# A nanobody interface with an XRE family regulator

## The starting design

The starting design was a nanobody of 116 residues, set against a DNA-binding transcriptional regulator of the XRE family from Saccharopolyspora, or possibly one domain of it. All structures and binding outcomes described here were computed, not measured. Residues are numbered sequentially along each chain, without an antibody scheme.

Target sequence: MYPSLPKLHWNLRMVAAQRGVWKSVTLQNMLAARGHRYSAGKMSALWNGKFQTIKPDDLAALCVTLNCEIGELLSFEPAQTVEPGTRLSLGTTTRETQELSE

Starting nanobody: EVQLVESGGGQVETGGSLRLSCQASGSWSRINMFAWFRQRPGKEREFVATIYRSDGRTTYGSSVKGRFTISRDNAKSTVYLQMNSLKPEDTAVYYCYANRSGPISWGQGTQVTVSS

Predicted structure:
């Protein structure tokens, strides 16, 4: 049996919801108020997780604006090993598809 | 169709306890984190607790920290919220949310009523 690949998950909408931010335009305005201006297209890509790359500065701006840690915005799921009594599973994750625009 | 179904709500006196359950149907392994939110009468929904499916890491809203515990049982595809030392301010509809690294799903909620 092949081990699964580890995964990185994008959690922006849930982290925002934890802070009472339910709409992307609200987050966009919060970012702008702190000097971080994003086009509507860039904001939509961040909100929906429809990007292949992300800049460190964007991650930092989101963390400051939402008052969160980077490990809240991104979460790592290692490949799972199914052994009783074992605390760890390890491997590499394939990219996940994210659909947040509903 | 993936659905979340909350249960375990009801009436309890101040200082009492309740345990909420959230049963997930569909692909459990595609869900990366669960959360409980609540909506008190006349208020917007507010954050209660989160748990990450894979490693069980948790966070809590300040008003419930120390009194509420979120947990999950991967084998039963279920998320729980243990609520202790309940106060009238905890009266709300409690909603279970799931993030699938994209779409967010939520249930219809379960009512919790804490009498003085």
């Amino acid at each position: 049996m092949y081990p699964s690949l580890p995964k990185l998950h994008w959690n922006l909408r849930m982290v925002a919801a934890q802070r009472g931010v339910w709409k992307s335009v609200t987050l966009q305005n919060m970012l702008a108020a702190r000097g971080h201006r994003y086009s509507a297209g860039k904001m939509s890509a961040l909100w929906n997780g429809k990007f292949q790359t992300i800049k460190p500065d964007d991650l930092a701006a989101l963390c400051v604006t939402l008052n969160c840690e980077i490990g809240e915005l991104l979460s790592f799921e290692p490949a799972q090993t199914v052994e009783p009594g074992t605390r760890l599973s390890l491997g590499t994750t394939t990219r996940e598809t994210q659909e947040l625009s509903e | 169709e993936v659905q979340l179904v909350e249960s375990g709500g009801g009436q309890v006196e101040t200082g009492g306890s309740l345990r909420l359950s959230c049963q997930a149907s569909g692909s459990w392994s595609r869900i990366n984190m669960f959360a409980w939110f609540r909506q008190r009468p006349g208020k917007e929904r507010e954050f209660v607790a989160t748990i990450y499916r894979s490693d069980g890491r948790t966070t809590y809203g300040s008003s419930v920290k120390g009194r509420f515990t979120i947990s999950r049982d991967n084998a039963k595809s279920t998320v729980y919220l243990q609520m202790n030392s309940l106060k009238p301010e905890d009266t709300a509809v409690y909603y279970c949310y799931a993030n699938r690294s994209g779409p967010i799903s939520w249930g219809q909620g379960t009512q919790v009523t804490v009498s003085s």

The nanobody used its framework and all three complementarity-determining regions (CDRs). CDR1 lay against target His9, Asn11 and Met14, while CDR3 touched these three as well as target Arg13 and Trp22. CDR2 met target Gln18, Ser75 and Glu77, the last in a salt bridge with binder Arg53. Framework residues Phe37, Arg45 and Phe47 together covered target Met14, Ala17, Gln18 and Trp22. Each mutant was made from the current lead, meaning the best design up to that point.

## CDR3 and the neighbouring loops

The first mutant changed arginine 57 to serine in CDR2 and glycine 102 to asparagine in CDR3. Arg57 had grazed target Ser75, and Gly102 had no consistent partner. The prediction for the pair was that binding fell sharply. The mutant could not be placed reliably on the target, so no contacts explained the loss.

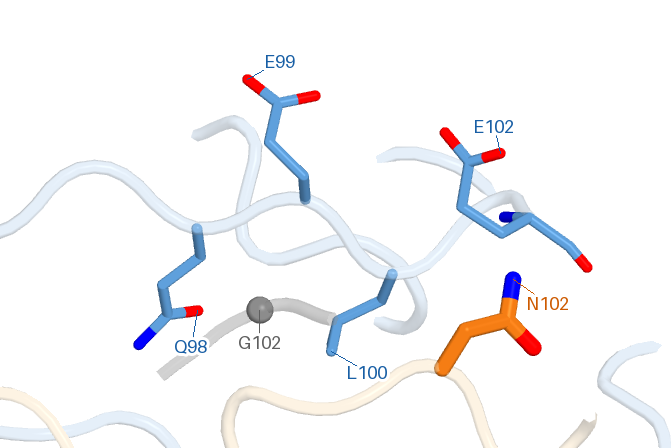
Glycine 102 to asparagine, overlaid on the earlier pose near target Gln98, Glu99 and Leu100, with the old residue gray, the new one orange and target residues blue. Only one of the repeated predictions is pictured each time, with dashes for its possible hydrogen bonds; the text goes by what most predictions agree on, which may be fewer bonds.

The next edit was serine 101 to tyrosine, at a CDR3 position that had rested against target His9. Predicted binding after this edit was far worse than that of the current lead. No dependable pose emerged, although one possible reading was that the site could not accommodate a large aromatic ring.

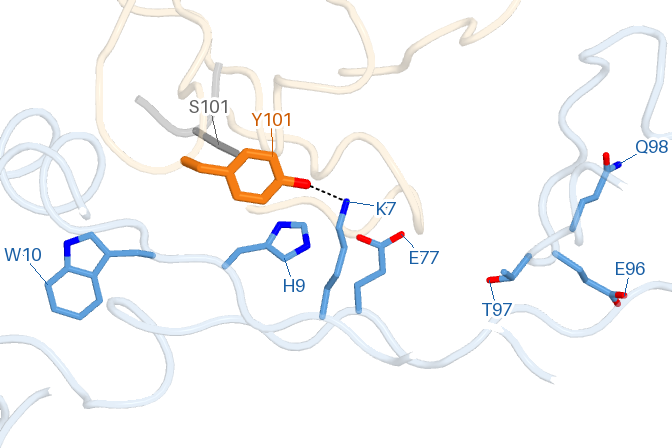
Serine 101 to tyrosine, with target Lys7, His9 and Trp10.

Two CDR3 edits followed, tyrosine 97 to leucine and isoleucine 104 to asparagine. Tyr97 had contacted target Trp22, and Ile104 target Arg13. In the model, this mutant seemed to bind less strongly than the current lead. The nanobody shifted: Leu97 met target Met14, which binder Phe37 left, and binder Trp106 reached target Trp22. Asn104 only skimmed target Arg13, Met14 and Ala17. Poorer nonpolar packing was a plausible cause, though either edit could have been responsible.

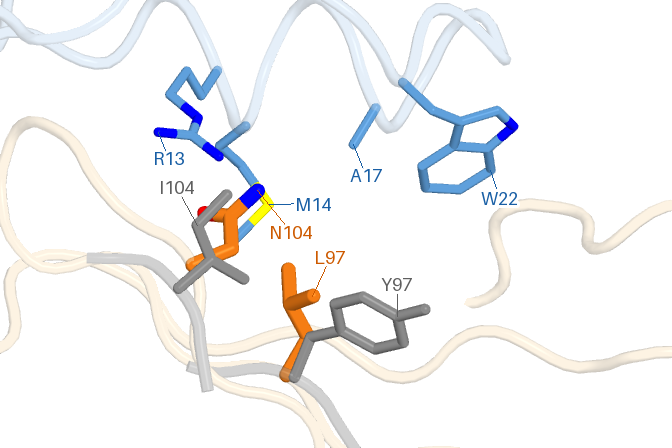
Isoleucine 104 to asparagine and tyrosine 97 to leucine, with target Arg13, Met14, Ala17 and Trp22.

Tyrosine 97 to histidine was then combined with proline 103 to valine. Of the old residues, only Tyr97 had a steady partner, target Trp22. As for this pair, the nanobody ended up with weaker predicted binding. Its placement was uncertain, but two losses involving Tyr97 suggested, without isolating it, that the large ring was useful.

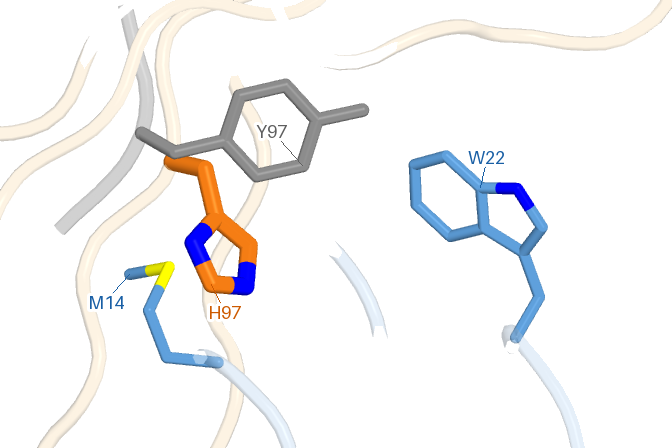
Tyrosine 97 to histidine, with target Met14 and Trp22.

Another mutant joined methionine 33 to glutamine, in CDR1, with serine 101 to asparagine. Met33 had lain against target Asn11 and Met14, and Ser101 against target His9. The computed verdict was that binding went down. Gln33 retained only target Met14, while Asn101 kept target His9 and hydrogen-bonded to the backbone of target Trp10. Binder Tyr97 moved to target Met14, leaving target Trp22 to binder Trp106. These mixed changes gave no clear cause, and the starting design remained the current lead.

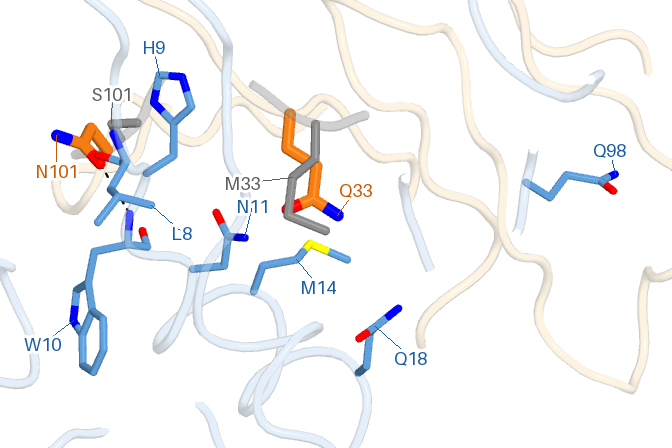
Serine 101 to asparagine and methionine 33 to glutamine, with target His9, Trp10, Asn11 and Met14.

## The target strands at Glu77 and Trp10

In CDR2, serine 54 to valine altered a residue that sat against target Glu77. Modelled binding after the edit was better than that of the current lead, and Val54 was carried forward. It touched the same glutamate, so the gain may have come from a branched, nonpolar group fitting better against the carbon portion of that side chain.

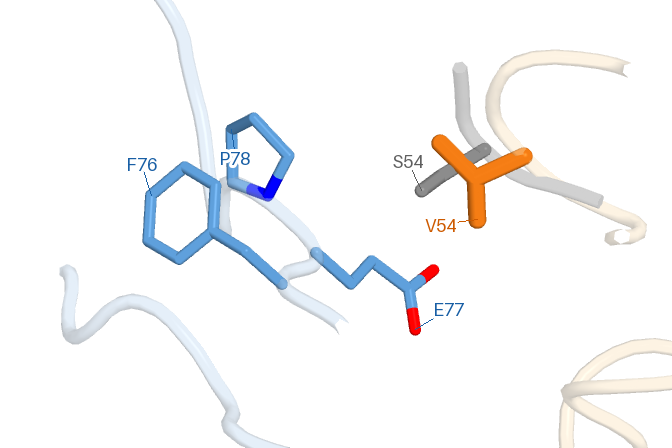
Serine 54 to valine, with target Phe76, Glu77 and Pro78.

Glycine 102 to asparagine was next made alone. In the current lead, Gly102 now shared a backbone-to-backbone hydrogen bond with target Trp10. The mutant appeared, by prediction, to bind about as strongly as the current lead and was not retained. Asn102 kept that bond, packed against target Trp10 and Arg13, and bonded to the backbones of target Leu12, Arg13 and Trp47. Further contacts formed elsewhere. The cost of stripping water from an amide, or of losing glycine's backbone freedom, may have offset these additions.

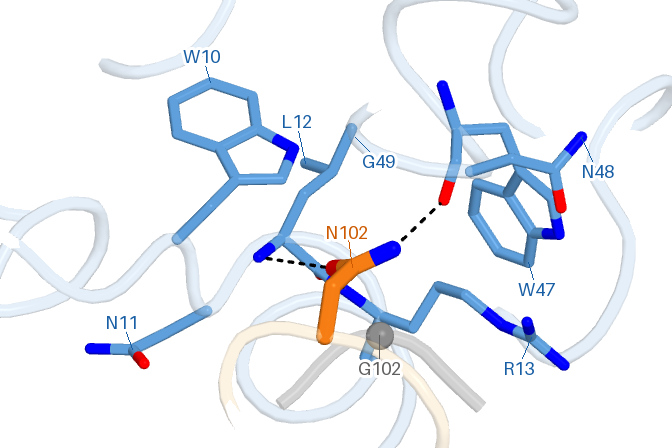
Glycine 102 to asparagine, with target Trp10, Leu12, Arg13 and Trp47.

Valine 54 to phenylalanine enlarged the residue facing target Glu77. With this edit, the nanobody was predicted to bind about as well as before, and valine stayed. The ring also reached target Pro78, but binder Asn99 lost its hydrogen bond to target Asn11. A small hydrophobic group apparently supplied most of what this site could offer.

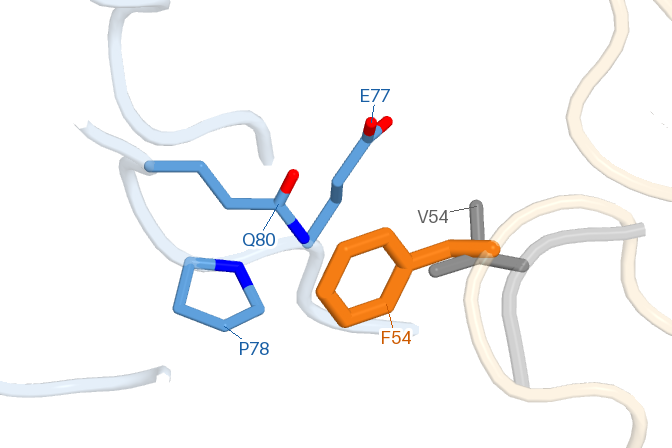
Valine 54 to phenylalanine, with target Glu77, Pro78 and Gln80.

## The surface around target Arg13 and Met14

Methionine 33 to glutamine returned, now with asparagine 99 to leucine in CDR3. Both old residues had touched target Asn11 and Met14, with Asn99 hydrogen-bonding to the former and to the backbone of target Trp10. The prediction was that binding rose, and both edits entered the current lead.

Leu99 packed against target Asn11 and Met14, and Gln33 against the methionine alone. CDR3 gave up its bonds to target Trp10 and its contact with target His9. Meanwhile, binder Asn32 bonded to that histidine, and binder Tyr52 and Arg57 to the backbones of target Glu72 and Gly71, respectively. Leucine suits a nonpolar neighbour such as methionine, which may explain the gain, but neither edit was tested alone.

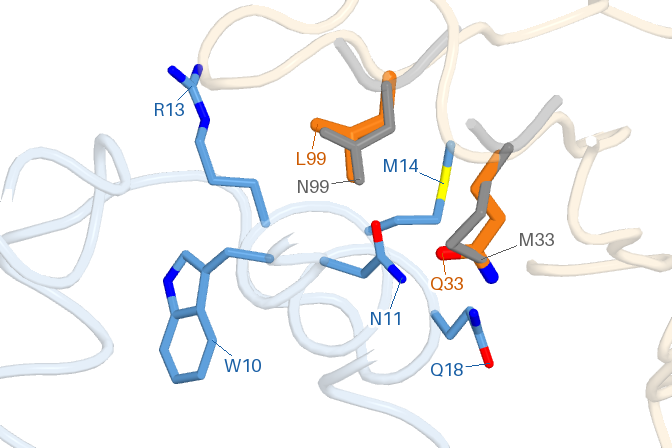
Asparagine 99 to leucine and methionine 33 to glutamine, with target Trp10, Asn11 and Met14.

Glycine 102 to lysine replaced a residue whose backbone by then bonded to target Arg13. Computed binding afterwards was far worse than that of the current lead. Lys102 lay close to target Lys50, making repulsion between positive charges a likely contributor.

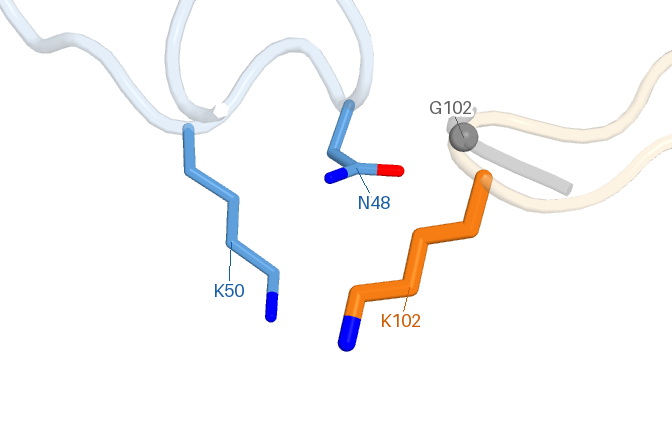
Glycine 102 to lysine near target Asn48 and Lys50, with the old binder overlaid on the new pose.

Tyrosine 52 to lysine, in CDR2, was paired with glycine 102 to asparagine. Tyr52 had leaned on target Ser75 and bonded to the backbone of target Glu72, while Gly102 held target Arg13. This mutant seemed in the model to bind far less strongly than the current lead. Lys52 bonded to the backbone of target Gly71, binder Arg57 lost its bonds to target Gly71 and Leu74, and Asn102 merely brushed target Arg13, Asn48 and Lys50. Disturbance of both loops probably contributed.

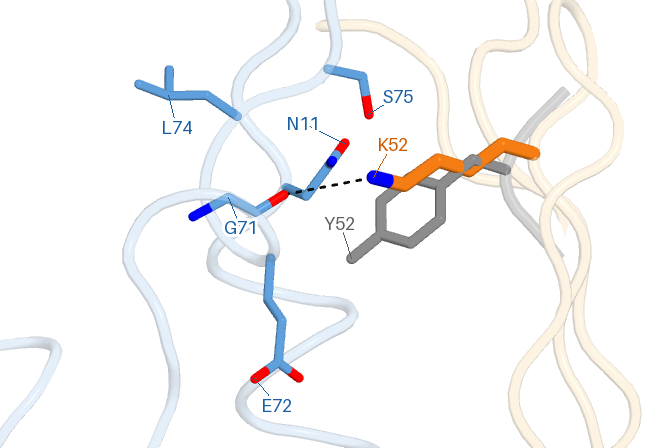
Tyrosine 52 to lysine, with target Gly71, Glu72, Leu74 and Ser75.

The following mutant carried phenylalanine 34 to leucine, in CDR1, and isoleucine 104 to valine. Phe34 had scarcely reached target Met14, whereas Ile104 rested on target Arg13. As for these edits, the nanobody ended up with better predicted binding, and both were kept.

The new residues preserved the old contacts. Elsewhere, binder Tyr97 gained target Met14 and binder Trp106 gained target Trp22, while binder Phe37 left target Gln18 and CDR2 lost its bonds to target Gly71 and Glu72. The smaller side chains may have let the hydrophobic face settle more favourably, although their separate effects were unknown.

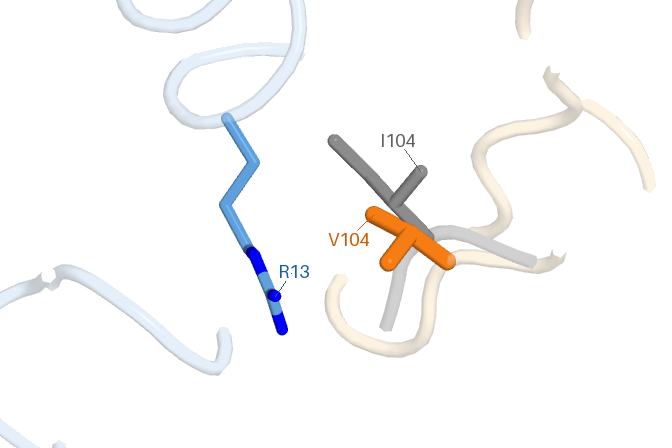
Isoleucine 104 to valine beside target Arg13, with the old binder overlaid on the new pose.

## CDR2 and the edges of the interface

Arginine 57 to glutamine changed a residue in only marginal contact with target Gly71 and Ser75. The computed result was a steep drop in binding, with no trustworthy pose. Such light contacts did not explain so large a loss. Arginine's reach or charge may have mattered, consistent with the earlier loss involving Ser57.

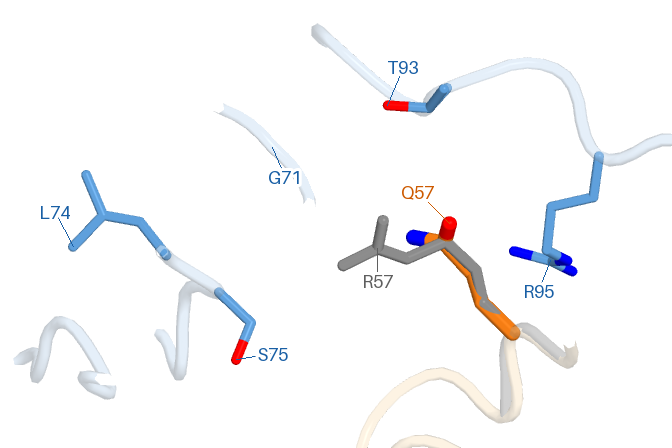
Arginine 57 to glutamine, overlaid on the earlier pose near target Gly71, Leu74 and Ser75.

Leucine 34 to phenylalanine, a reversion, came with glycine 56 to arginine in CDR2. Leu34 had grazed target Met14, and Gly56 had no regular partner. Expected binding after these edits was worse than that of the current lead. Neither position changed its contacts, though binder Arg57 regained its bond to target Gly71. The cause may therefore have lain in the nanobody's own packing or loop shape.

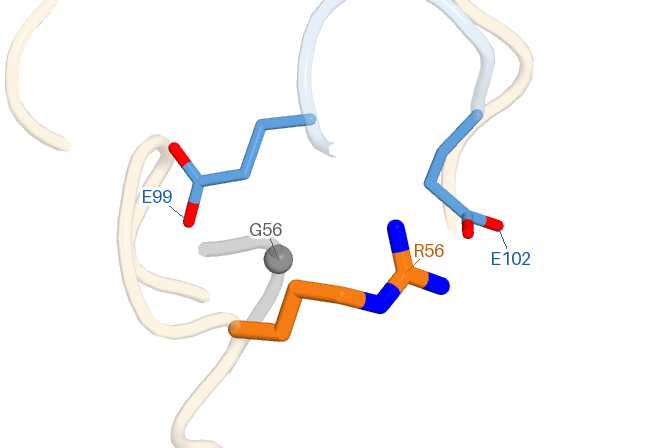
Glycine 56 to arginine, with target Glu99 and Glu102.

Tyrosine 52 to lysine was then combined with arginine 57 to serine. Tyr52 had packed against target Ser75, and Arg57 had lightly touched target Gly71 and Ser75. The mutant appeared, by prediction, to bind less strongly than the current lead. The pose moved, bringing binder Thr50 onto target Met14. Lys52 hardly reached target Ser75 and Ser57 had no stable contact, suggesting a looser hold on that strand.

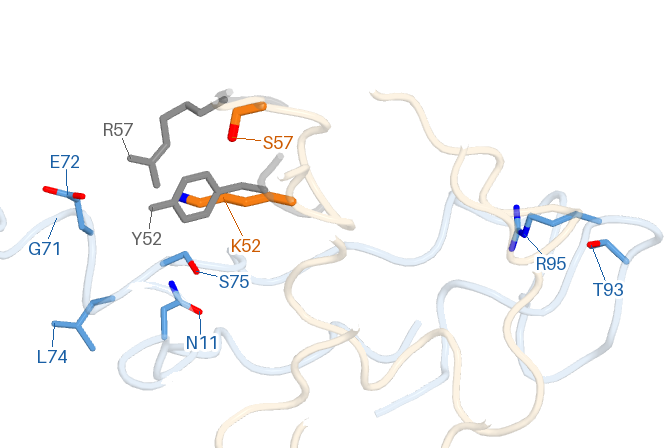
Tyrosine 52 to lysine and arginine 57 to serine, with target Gly71, Glu72 and Ser75.

Another pairing was leucine 34 to phenylalanine with tyrosine 52 to asparagine. Leu34 had skimmed target Met14, and Tyr52 had covered target Ser75. Here the nanobody ended up with far weaker modelled binding. In a shifted pose, Phe34 and Asn52 made only glancing contact with those partners, and binder Asn32 traded its bond to the backbone of target Trp10 for one to target Ser75. Loss of the tyrosine ring was a plausible cause, confounded by the reversion.

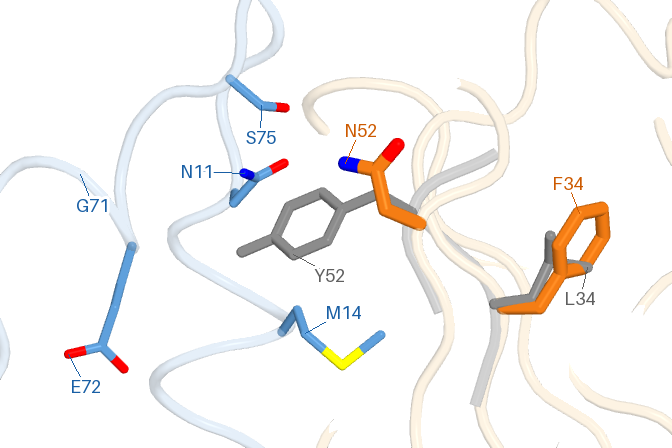
Tyrosine 52 to asparagine and leucine 34 to phenylalanine, with target Asn11, Met14 and Ser75.

Glycine 102 to asparagine was made alone again, this time where the glycine backbone bonded to target Arg13. The prediction was that binding declined. That bond disappeared, leaving Asn102 in faint contact with target Arg13, Asn48 and Lys50. Binder Asn32 lost its bond to target Trp10, although binder Arg57 gained one to target Gly71. The same edit had earlier been neutral, so its cost probably depended on how CDR3 sat after the intervening edits.

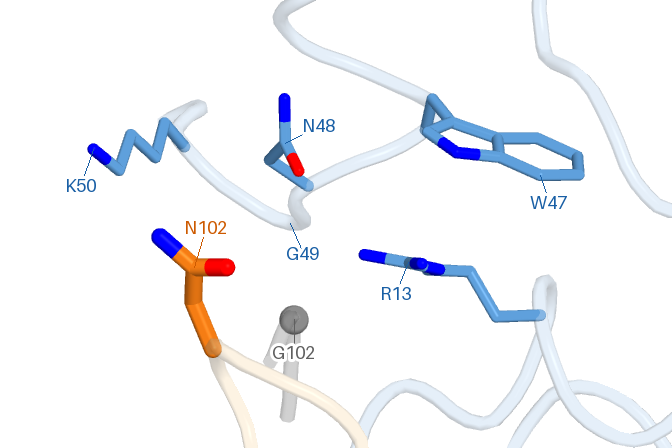
Glycine 102 to asparagine, with target Arg13, Asn48 and Lys50.

## The interface as a whole

The best design carried methionine 33 to glutamine, phenylalanine 34 to leucine, serine 54 to valine, asparagine 99 to leucine and isoleucine 104 to valine. It was predicted to bind far better than the starting design, through a confidently modelled interface.

Final nanobody: EVQLVESGGGQVETGGSLRLSCQASGSWSRINQLAWFRQRPGKEREFVATIYRVDGRTTYGSSVKGRFTISRDNAKSTVYLQMNSLKPEDTAVYYCYALRSGPVSWGQGTQVTVSS

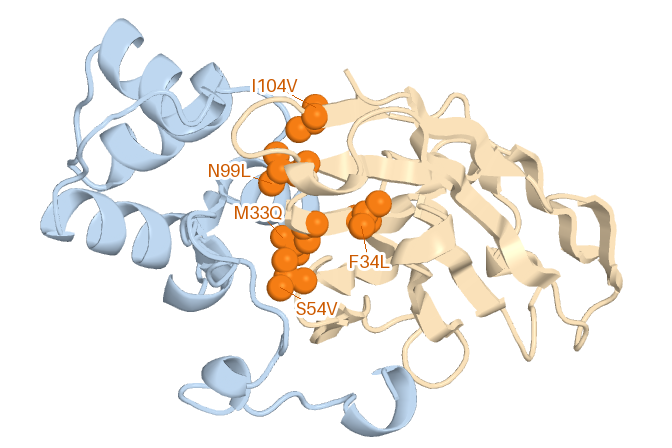
The final complex, with the target pale blue, the binder pale orange and side chains differing from the start as orange spheres.

The predictions favoured a largely nonpolar centre, with binder Ala35, Tyr97 and Leu99 joining Gln33 around target Met14. Framework Phe37, Arg45 and Trp106 surrounded target Trp22, and Phe47 met target Gln18. Compact hydrophobic side chains suited binder positions 54 and 104, against target Glu77 and Arg13, and Leu34 accompanied the best arrangement. Binder Tyr52 supplied a ring against target Ser75. The polar anchors were binder Asn32 with target Trp10 and Asn11, binder Arg53 with target Glu77, and the backbone of binder Gly102 with target Arg13.

The predictions disfavoured tyrosine at binder position 101, lysine at 102 and replacement of Arg57. Every mutant lacking Tyr52 or Tyr97 also fared worse, though always alongside a second edit. Extra contacts alone, as with Phe54 or Asn102, were not enough to improve predicted binding.